Biochemist: The target is the N-terminus of replication initiator protein A (RepA) from Bacillota: MFYKVPKALFTEEKYRSVSTDAKMLYGLLLDRMHLSAKNGWTDKQGRVYQFFTVKEARDKLRFGHEKICKLFSELERADLIVRKRQGQGKPSIIYLKKF

The starting nanobody, numbered sequentially, is: QVQLQESGGGLVQAGGSLRLSCAASGRTFSSYDMGWFRQAPGKEREFVATVLRSGGITVYADFVKGRFTLSRDNAKNMVYLQMNSLKPEDTAVYYCGAYRSRLIMLSPEEVDYWGQGTQVTVSS

Predicted starting complex, target first:
């Protein structure tokens, strides 16, 4: 078992500003998204999503809360994820944009 | 544009096997996720299985329960659905579909290109 980080994150110019730590977070989300797909977690349009919290990312990557939030923001700005809020106390829904 | 051509359908007895093929046009085959869907008379087209463009990851509808195996051959621009232990309720027209979306799609709603379909009939 291993996490796969797409080579495109390192070879395409538009991802040059995405930090190595954010690229690692992407690999974690990609692995989780494959699990979500196998479990059939889809929205009304059939799009596979995941619930993935800052706390869960902190636990897996061993970074502080502020850094994890920055890494998610890096991925959003690079169009590598879409986050959708669910309202009152519910975790955000994350859509991973794959290559 | 991509064109998809299904083949391999037919009549088979319950418990039997069929292998469906989907031939895709063009050298851009590796840019699409590929899926199989089915539509029984009077029902909506439903997801059966998909294999992602990156390879190695396949997703199956819950009703498949290990009976079908999806694979793709990028060298030949082919997708295969091996269907084993067929049941009468598997009777449907089976469609190959291709997706451009960067999201993982498990429904027919956002399929970009469809094949013509191939009839599978499973008799008891």
């Amino acid at each position: 078992m291993f996490y796969k980080v797409p080579k495109a994150l390192f070879t395409e110019e538009k991802y040059r500003s995405v930090s190595t730590d954010a690229k690692m977070l992407y690999g974690l989300l990609l692995d989780r998204m494959h699990l979500s797909a196998k479990n059939g977690w889809t929205d009304k349009q059939g799009r596979v999503y995941q619930f993935f919290t800052v706390k869960e990312a902190r636990d897996k990557l061993r970074f502080g809360h502020e850094k994890i939030c920055k890494l998610f923001s890096e991925l959003e700005r690079a169009d590598l994820i879409v986050r959708k809020r669910q309202g009152q106390g519910k975790p955000s829904i994350i859509y991973l944009k794959k290559f | 544009q991509v064109q998809l051509q299904e083949s391999g359908g037919g009549l088979v007895q319950a418990g039997g096997s069929l292998r469906l093929s989907c031939a895709a046009s063009g050298r851009t085959f590796s840019s699409y996720d590929m899926g199989w869907f089915r539509q029984a008379p009077g029902k909506e087209r439903e997801f059966v299985a998909t294999v992602l463009r990156s390879g190695g990851i396949t997703v199956y509808a819950d009703f498949v329960k290990g009976r079908f195996t999806l694979s793709r051959d990028n060298a030949k621009n082919m997708v295969y659905l091996q269907m084993n232990s067929l049941k009468p309720e598997d009777t449907a027209v089976y469609y190959c579909g291709a997706y451009r979306s960067r999201l993982i799609m498990l429904s027919p709603e956002e399929v970009d290109y469809w094949g013509q379909g191939t009839q599978v009939t499973v008799s008891s």

All structures and binding effects here are computed, not measured.

Does combining I57N, R102Y and E110Q improve binding, or is it a liability?

Structural biologist: The nanobody's I57 rests against target H34. Its R102 salt-bridges target D79 and hydrogen-bonds to the backbone of D79, K97 and K98, while its E110 pairs with target R47. The combination is a major predicted liability, with no reliable docking. Removing two salt bridges may explain that.

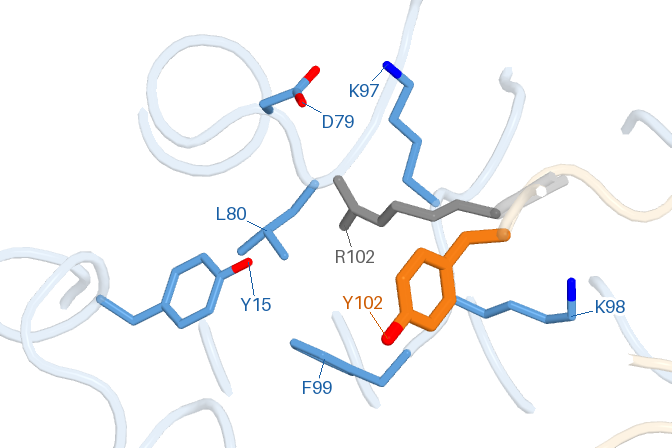
R102Y overlaid on the baseline pose near target D79, K97 and K98, with the old side chain gray, the new one orange and target residues blue. In every panel, a dashed line is a polar contact in that particular model; a bond that most other predictions lack is treated as absent in the text.

Biochemist: What do D33P, S101R and L106F do to the strength of the complex?

Structural biologist: D33 salt-bridges target K98, which S101's backbone also hydrogen-bonds. L106 lies against target A37, T42 and V48, with a backbone bond to G46. The predicted complex weakens sharply and its orientation becomes uncertain. Losing an acid and adding a base near that lysine could both hurt.

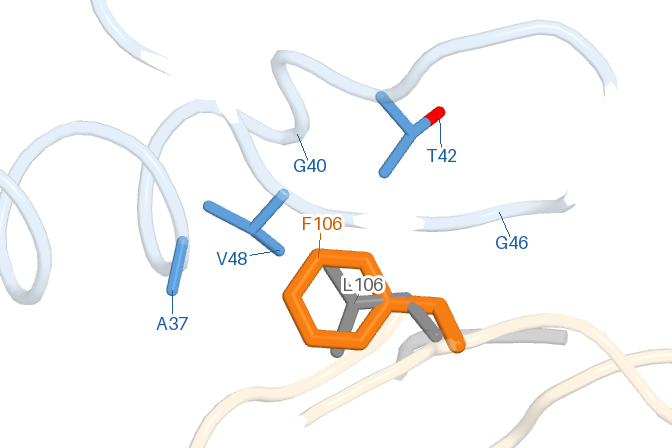
L106F overlaid on the baseline pose beside target A37, T42 and V48.

Biochemist: How's binding affected by D33E, R102S and E110W?

Structural biologist: The original residues pair with target K98, D79 and R47, respectively. Binding is predicted to suffer badly, and no dependable pose emerges. Glutamate preserves the charge at 33, but serine and tryptophan cannot replace the other two salt bridges.

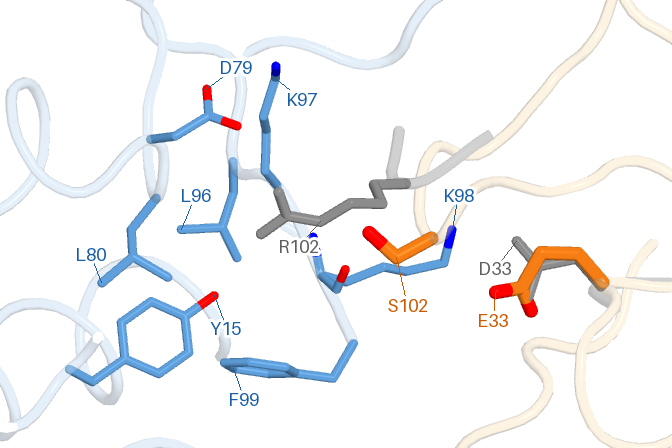
R102S and D33E overlaid on the baseline pose near target D79, K97 and K98.

Biochemist: Does R53S with L106F help or hurt?

Structural biologist: R53 sits near the like charge of target K98, and L106 touches target A37, T42 and V48. The pair hurts predicted binding greatly, leaving the pose unresolved. Removing a repulsion ought to help, so I suspect the bulky phenylalanine, although R53 may contribute something too.

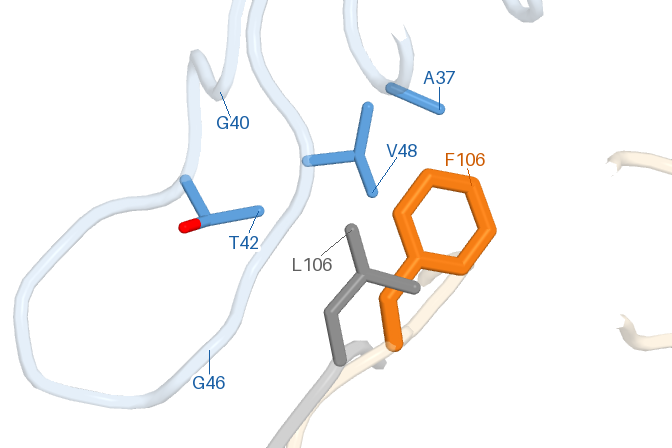
L106F beside target A37, T42 and V48.

Biochemist: What do I57V, T58V and R102T do to the complex?

Structural biologist: I57 contacts target H34, T58 grazes target K38, and R102 bonds to the target's D79, K97 and K98. They weaken it considerably in the prediction, with no trustworthy placement. Threonine has neither arginine's reach nor its charge, making it the likeliest cause.

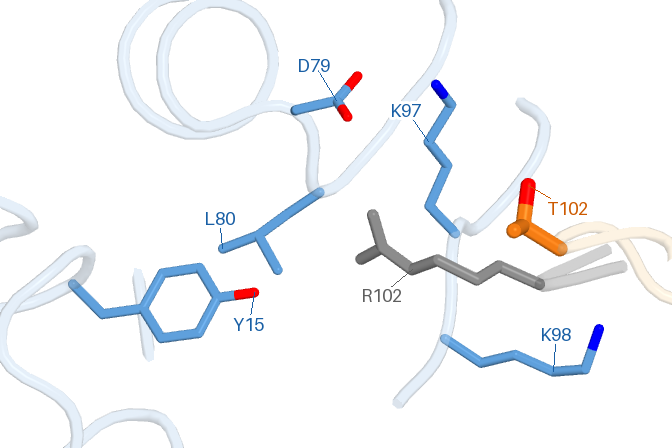
R102T near target D79, K97 and K98.

Biochemist: How does binding respond to I57N, T58E and L106Y?

Structural biologist: I57 meets target H34, T58 skims target K38, and L106 nestles against target A37, T42 and V48. The predicted response is strongly negative, and the docking is uncertain. Any attraction between glutamate and K38 may be outweighed by disturbing two aliphatic contacts.

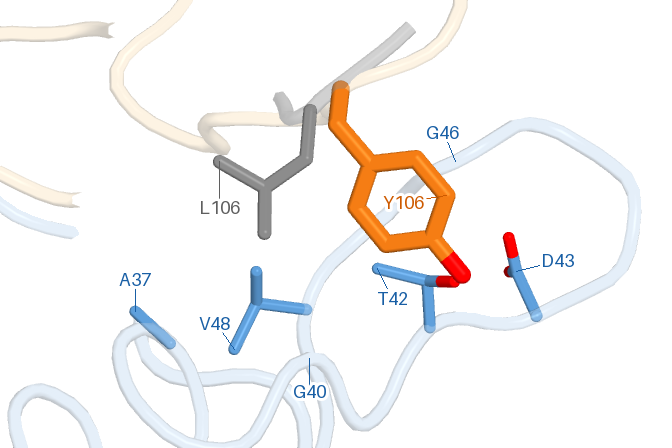
L106Y overlaid on the baseline pose beside target A37, T42 and V48.

Biochemist: Are S101D, R102D and I104A an improvement or a liability?

Structural biologist: In the CDR3 loop, S101 bonds to target K98 and R102 to target D79. I104 touches target A37, V48 and K98, and shares a backbone hydrogen bond with V48. They're a severe predicted liability, with no settled pose. Aspartate at 102 would probably repel D79, and alanine gives up hydrophobic surface.

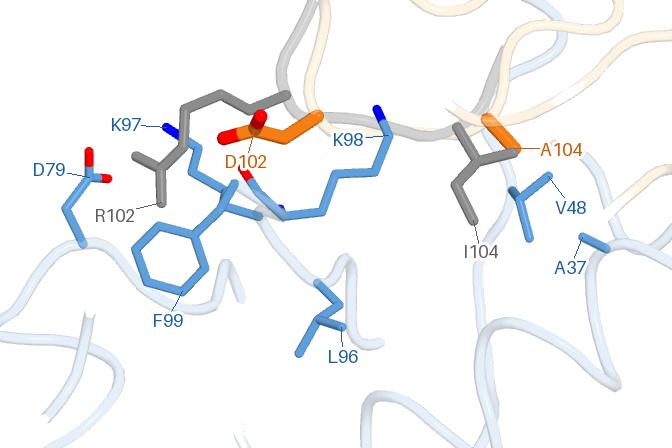
R102D and I104A overlaid on the baseline pose near target A37, V48, D79 and K98.

Biochemist: What happens to the strength of the complex with I104Q and E109Q?

Structural biologist: I104 sits among target A37, V48 and K98, whereas E109 only brushes target K44 and Q45. The modelled complex is much weaker and cannot be positioned reliably. A polar amide probably suits the largely nonpolar site at 104 poorly.

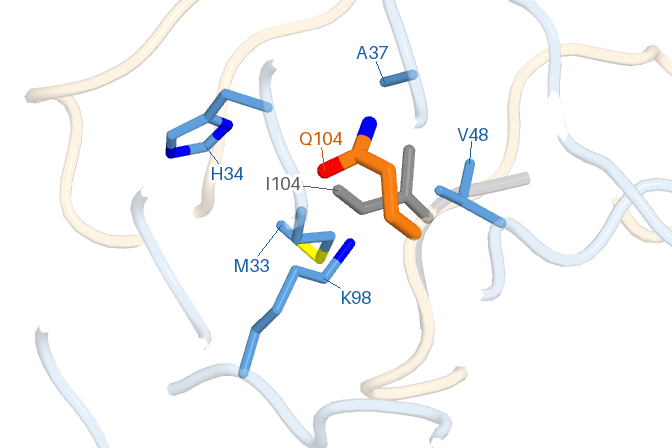
I104Q among target M33, A37, V48 and K98.

Biochemist: How's binding affected by I104V and E109Y?

Structural biologist: Again, I104 contacts target A37, V48 and K98, and E109 lies at the fringe by target K44 and Q45. Predicted binding improves, and this becomes the baseline. V104 touches target M33 instead of A37, keeping K98 and the backbone bond to V48, while Y109 rests against target Q45. Valine may seat more comfortably, or the ring may add useful surface; this round can't separate them.

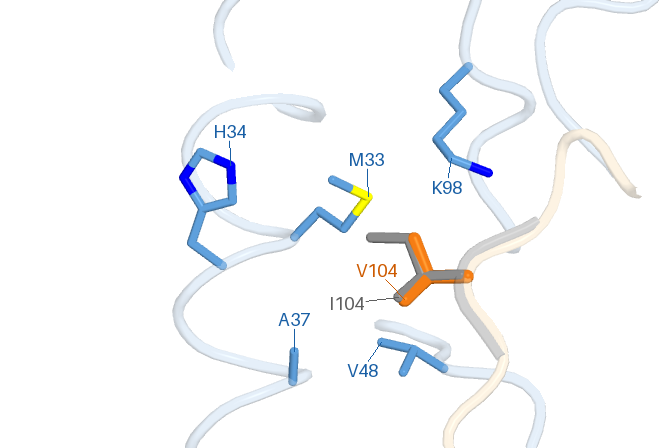
I104V among target M33, A37, V48 and K98.

Biochemist: Do D33W and S107P improve on that baseline, or set it back?

Structural biologist: D33 pairs with target K98, and S107 hydrogen-bonds to the backbone of target Q45. They're a large predicted setback, with no credible docking. Tryptophan lacks the charge, and proline cannot donate a hydrogen bond, so both interactions probably go.

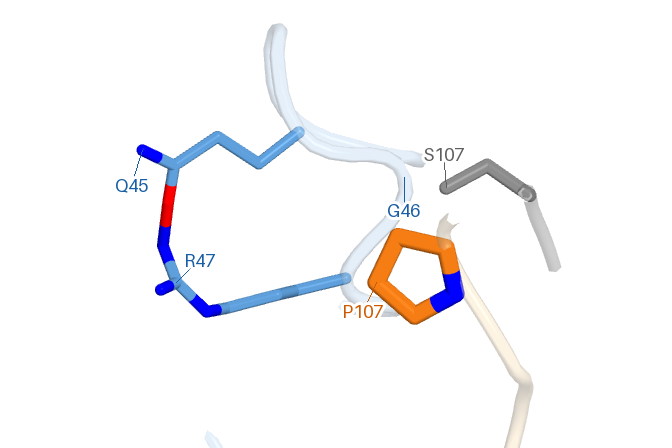
S107P overlaid on the baseline pose beside target Q45, G46 and R47.

Biochemist: What do V104I, S107I and Y109V do to the complex?

Structural biologist: V104 touches target M33, V48 and K98, while S107 and Y109 both engage target Q45. The predicted complex is far weaker, its arrangement unclear. Isoleucine at 104 works in the starting model, so suspicion falls on losing the serine hydroxyl and the tyrosine ring.

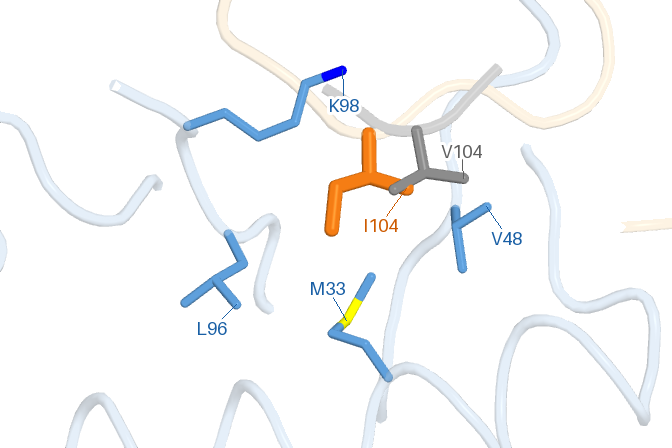
V104I near target M33, V48 and K98.

Biochemist: How is binding affected by I57A and L106Y?

Structural biologist: I57 leans on target H34, and L106 lies by target T42 and V48. Very negatively, according to the prediction, which finds no convincing pose. Alanine may fall short of H34. Every variant with a ring at 106 has fared poorly so far, suggesting limited room, though each carries other substitutions.

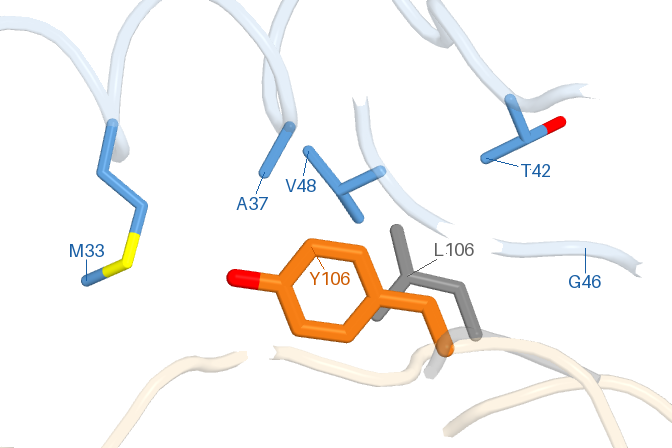
L106Y beside target A37, T42 and V48.

Biochemist: Is D33L with I57V a gain or a liability?

Structural biologist: D33 supplies a salt bridge to target K98, and I57 a contact with target H34. It's a serious predicted liability, and the pose becomes doubtful. Trimming isoleucine is a modest change, so placing uncharged leucine by the lysine seems the greater cost.

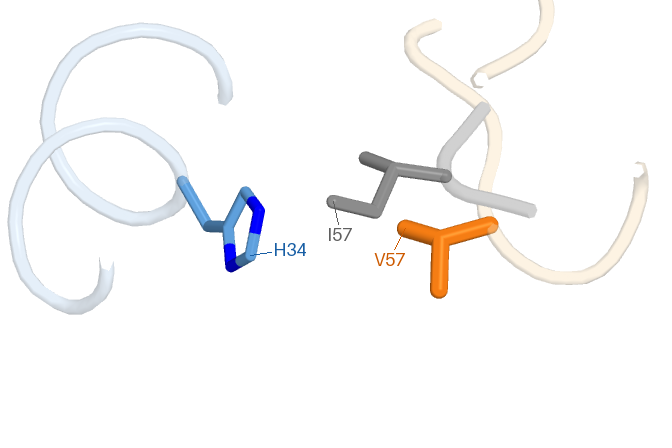
I57V overlaid on the baseline pose beside target H34.

Biochemist: What do D33P, R102Q and L106Y do to binding strength?

Structural biologist: D33 pairs with target K98, R102 pairs with target D79, and L106 contacts target T42 and V48. Computed strength drops steeply, with no reliable orientation. Glutamine can hydrogen-bond but carries no charge, so both salt bridges would go, alongside possible crowding at 106.

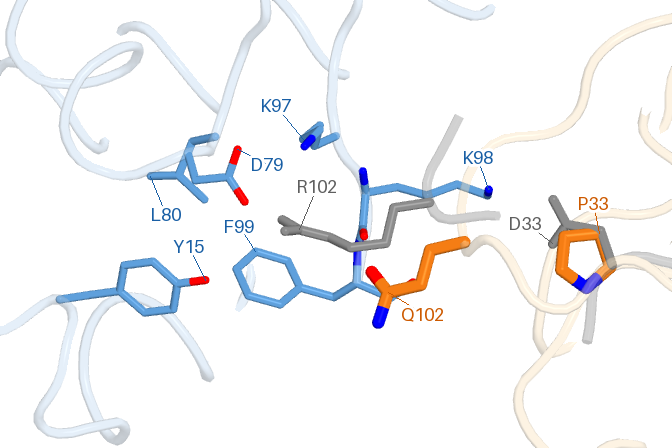
R102Q and D33P overlaid on the baseline pose near target D79, K97 and K98.

Biochemist: How does binding fare with S101G and Y109E?

Structural biologist: S101 bonds through its backbone to target K98, and Y109 lies against target Q45. Predicted binding is much worse. G101 keeps that bond, but E109 makes no lasting contact. The nanobody's I57 shifts from target H34 to L30, and its R102 loses the bond to target K97's backbone. Glycine may loosen the loop, compounding the loss of the ring.

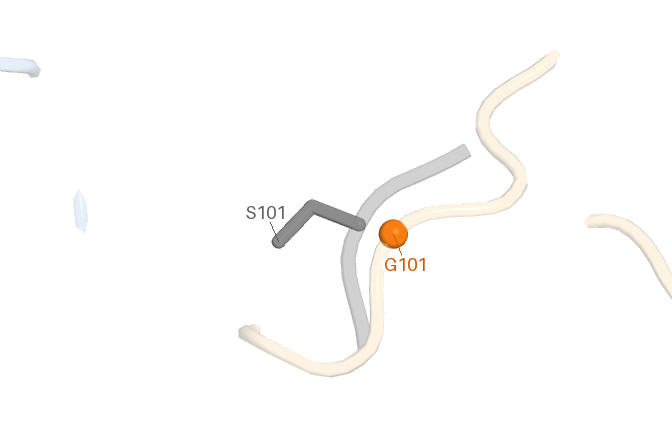
Close-up of S101G, with no target residue near enough to be drawn.

Biochemist: Do G55N, I57L and M105Y improve binding, or are they a liability?

Structural biologist: In CDR2, G55 has no persistent contact and I57 touches target H34; in CDR3, M105 rests against target R47. They improve predicted binding and are carried forward. N55 hydrogen-bonds to target H34, L57 contacts both H34 and K38, and the nanobody's T58 backbone now bonds to target K38. Y105 stays against R47, although the nanobody's E110 loses its salt bridge there. The extra contacts with the target's helix plausibly outweigh that loss, but no single substitution can take the credit.

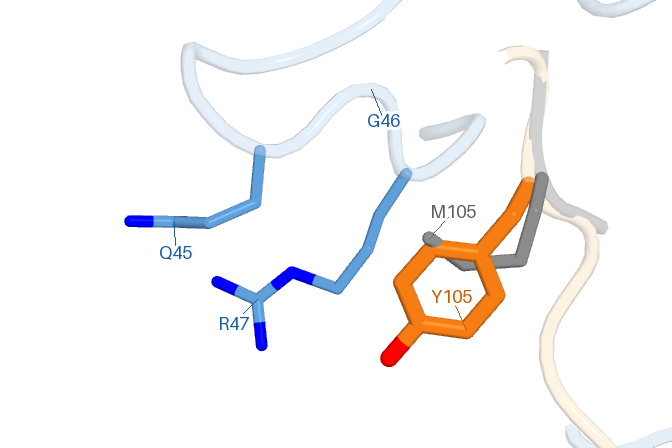
M105Y beside target Q45, G46 and R47.

Biochemist: Which design comes out best overall?

Structural biologist: That one, carrying G55N, I57L, I104V, M105Y and E109Y. It has a confidently modelled interface and is predicted to bind far better than the start: QVQLQESGGGLVQAGGSLRLSCAASGRTFSSYDMGWFRQAPGKEREFVATVLRSNGLTVYADFVKGRFTLSRDNAKNMVYLQMNSLKPEDTAVYYCGAYRSRLVYLSPYEVDYWGQGTQVTVSS

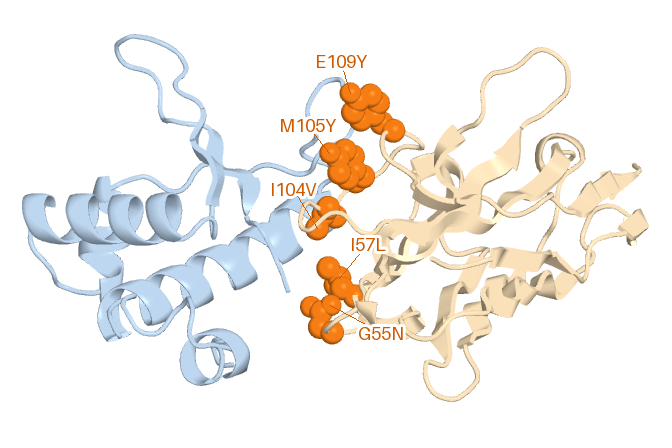
The whole final complex, target pale blue and nanobody pale orange, with side chains that differ from the start as orange spheres.

Biochemist: So what does this target want from a binder?

Structural biologist: The predictions favor a CDR3 held by backbone hydrogen bonds to target G46, V48 and K98. On the nanobody, they favor arginine at 102 for target D79, aspartate at 33 and serine at 101 near target K98, and aliphatic side chains, valine at 104 and leucine at 106, against target V48. Serine at 107 and tyrosine at 109 suit target Q45, and tyrosine at 105 suits target R47. In CDR2, asparagine at 55 and leucine at 57 engage the target helix bearing H34 and K38.

They disfavor variants that replace D33 or R102, put a ring at 106, make 104 polar or tiny, or remove the hydroxyl at 107. Since substitutions always come in groups, each of these preferences remains an inference.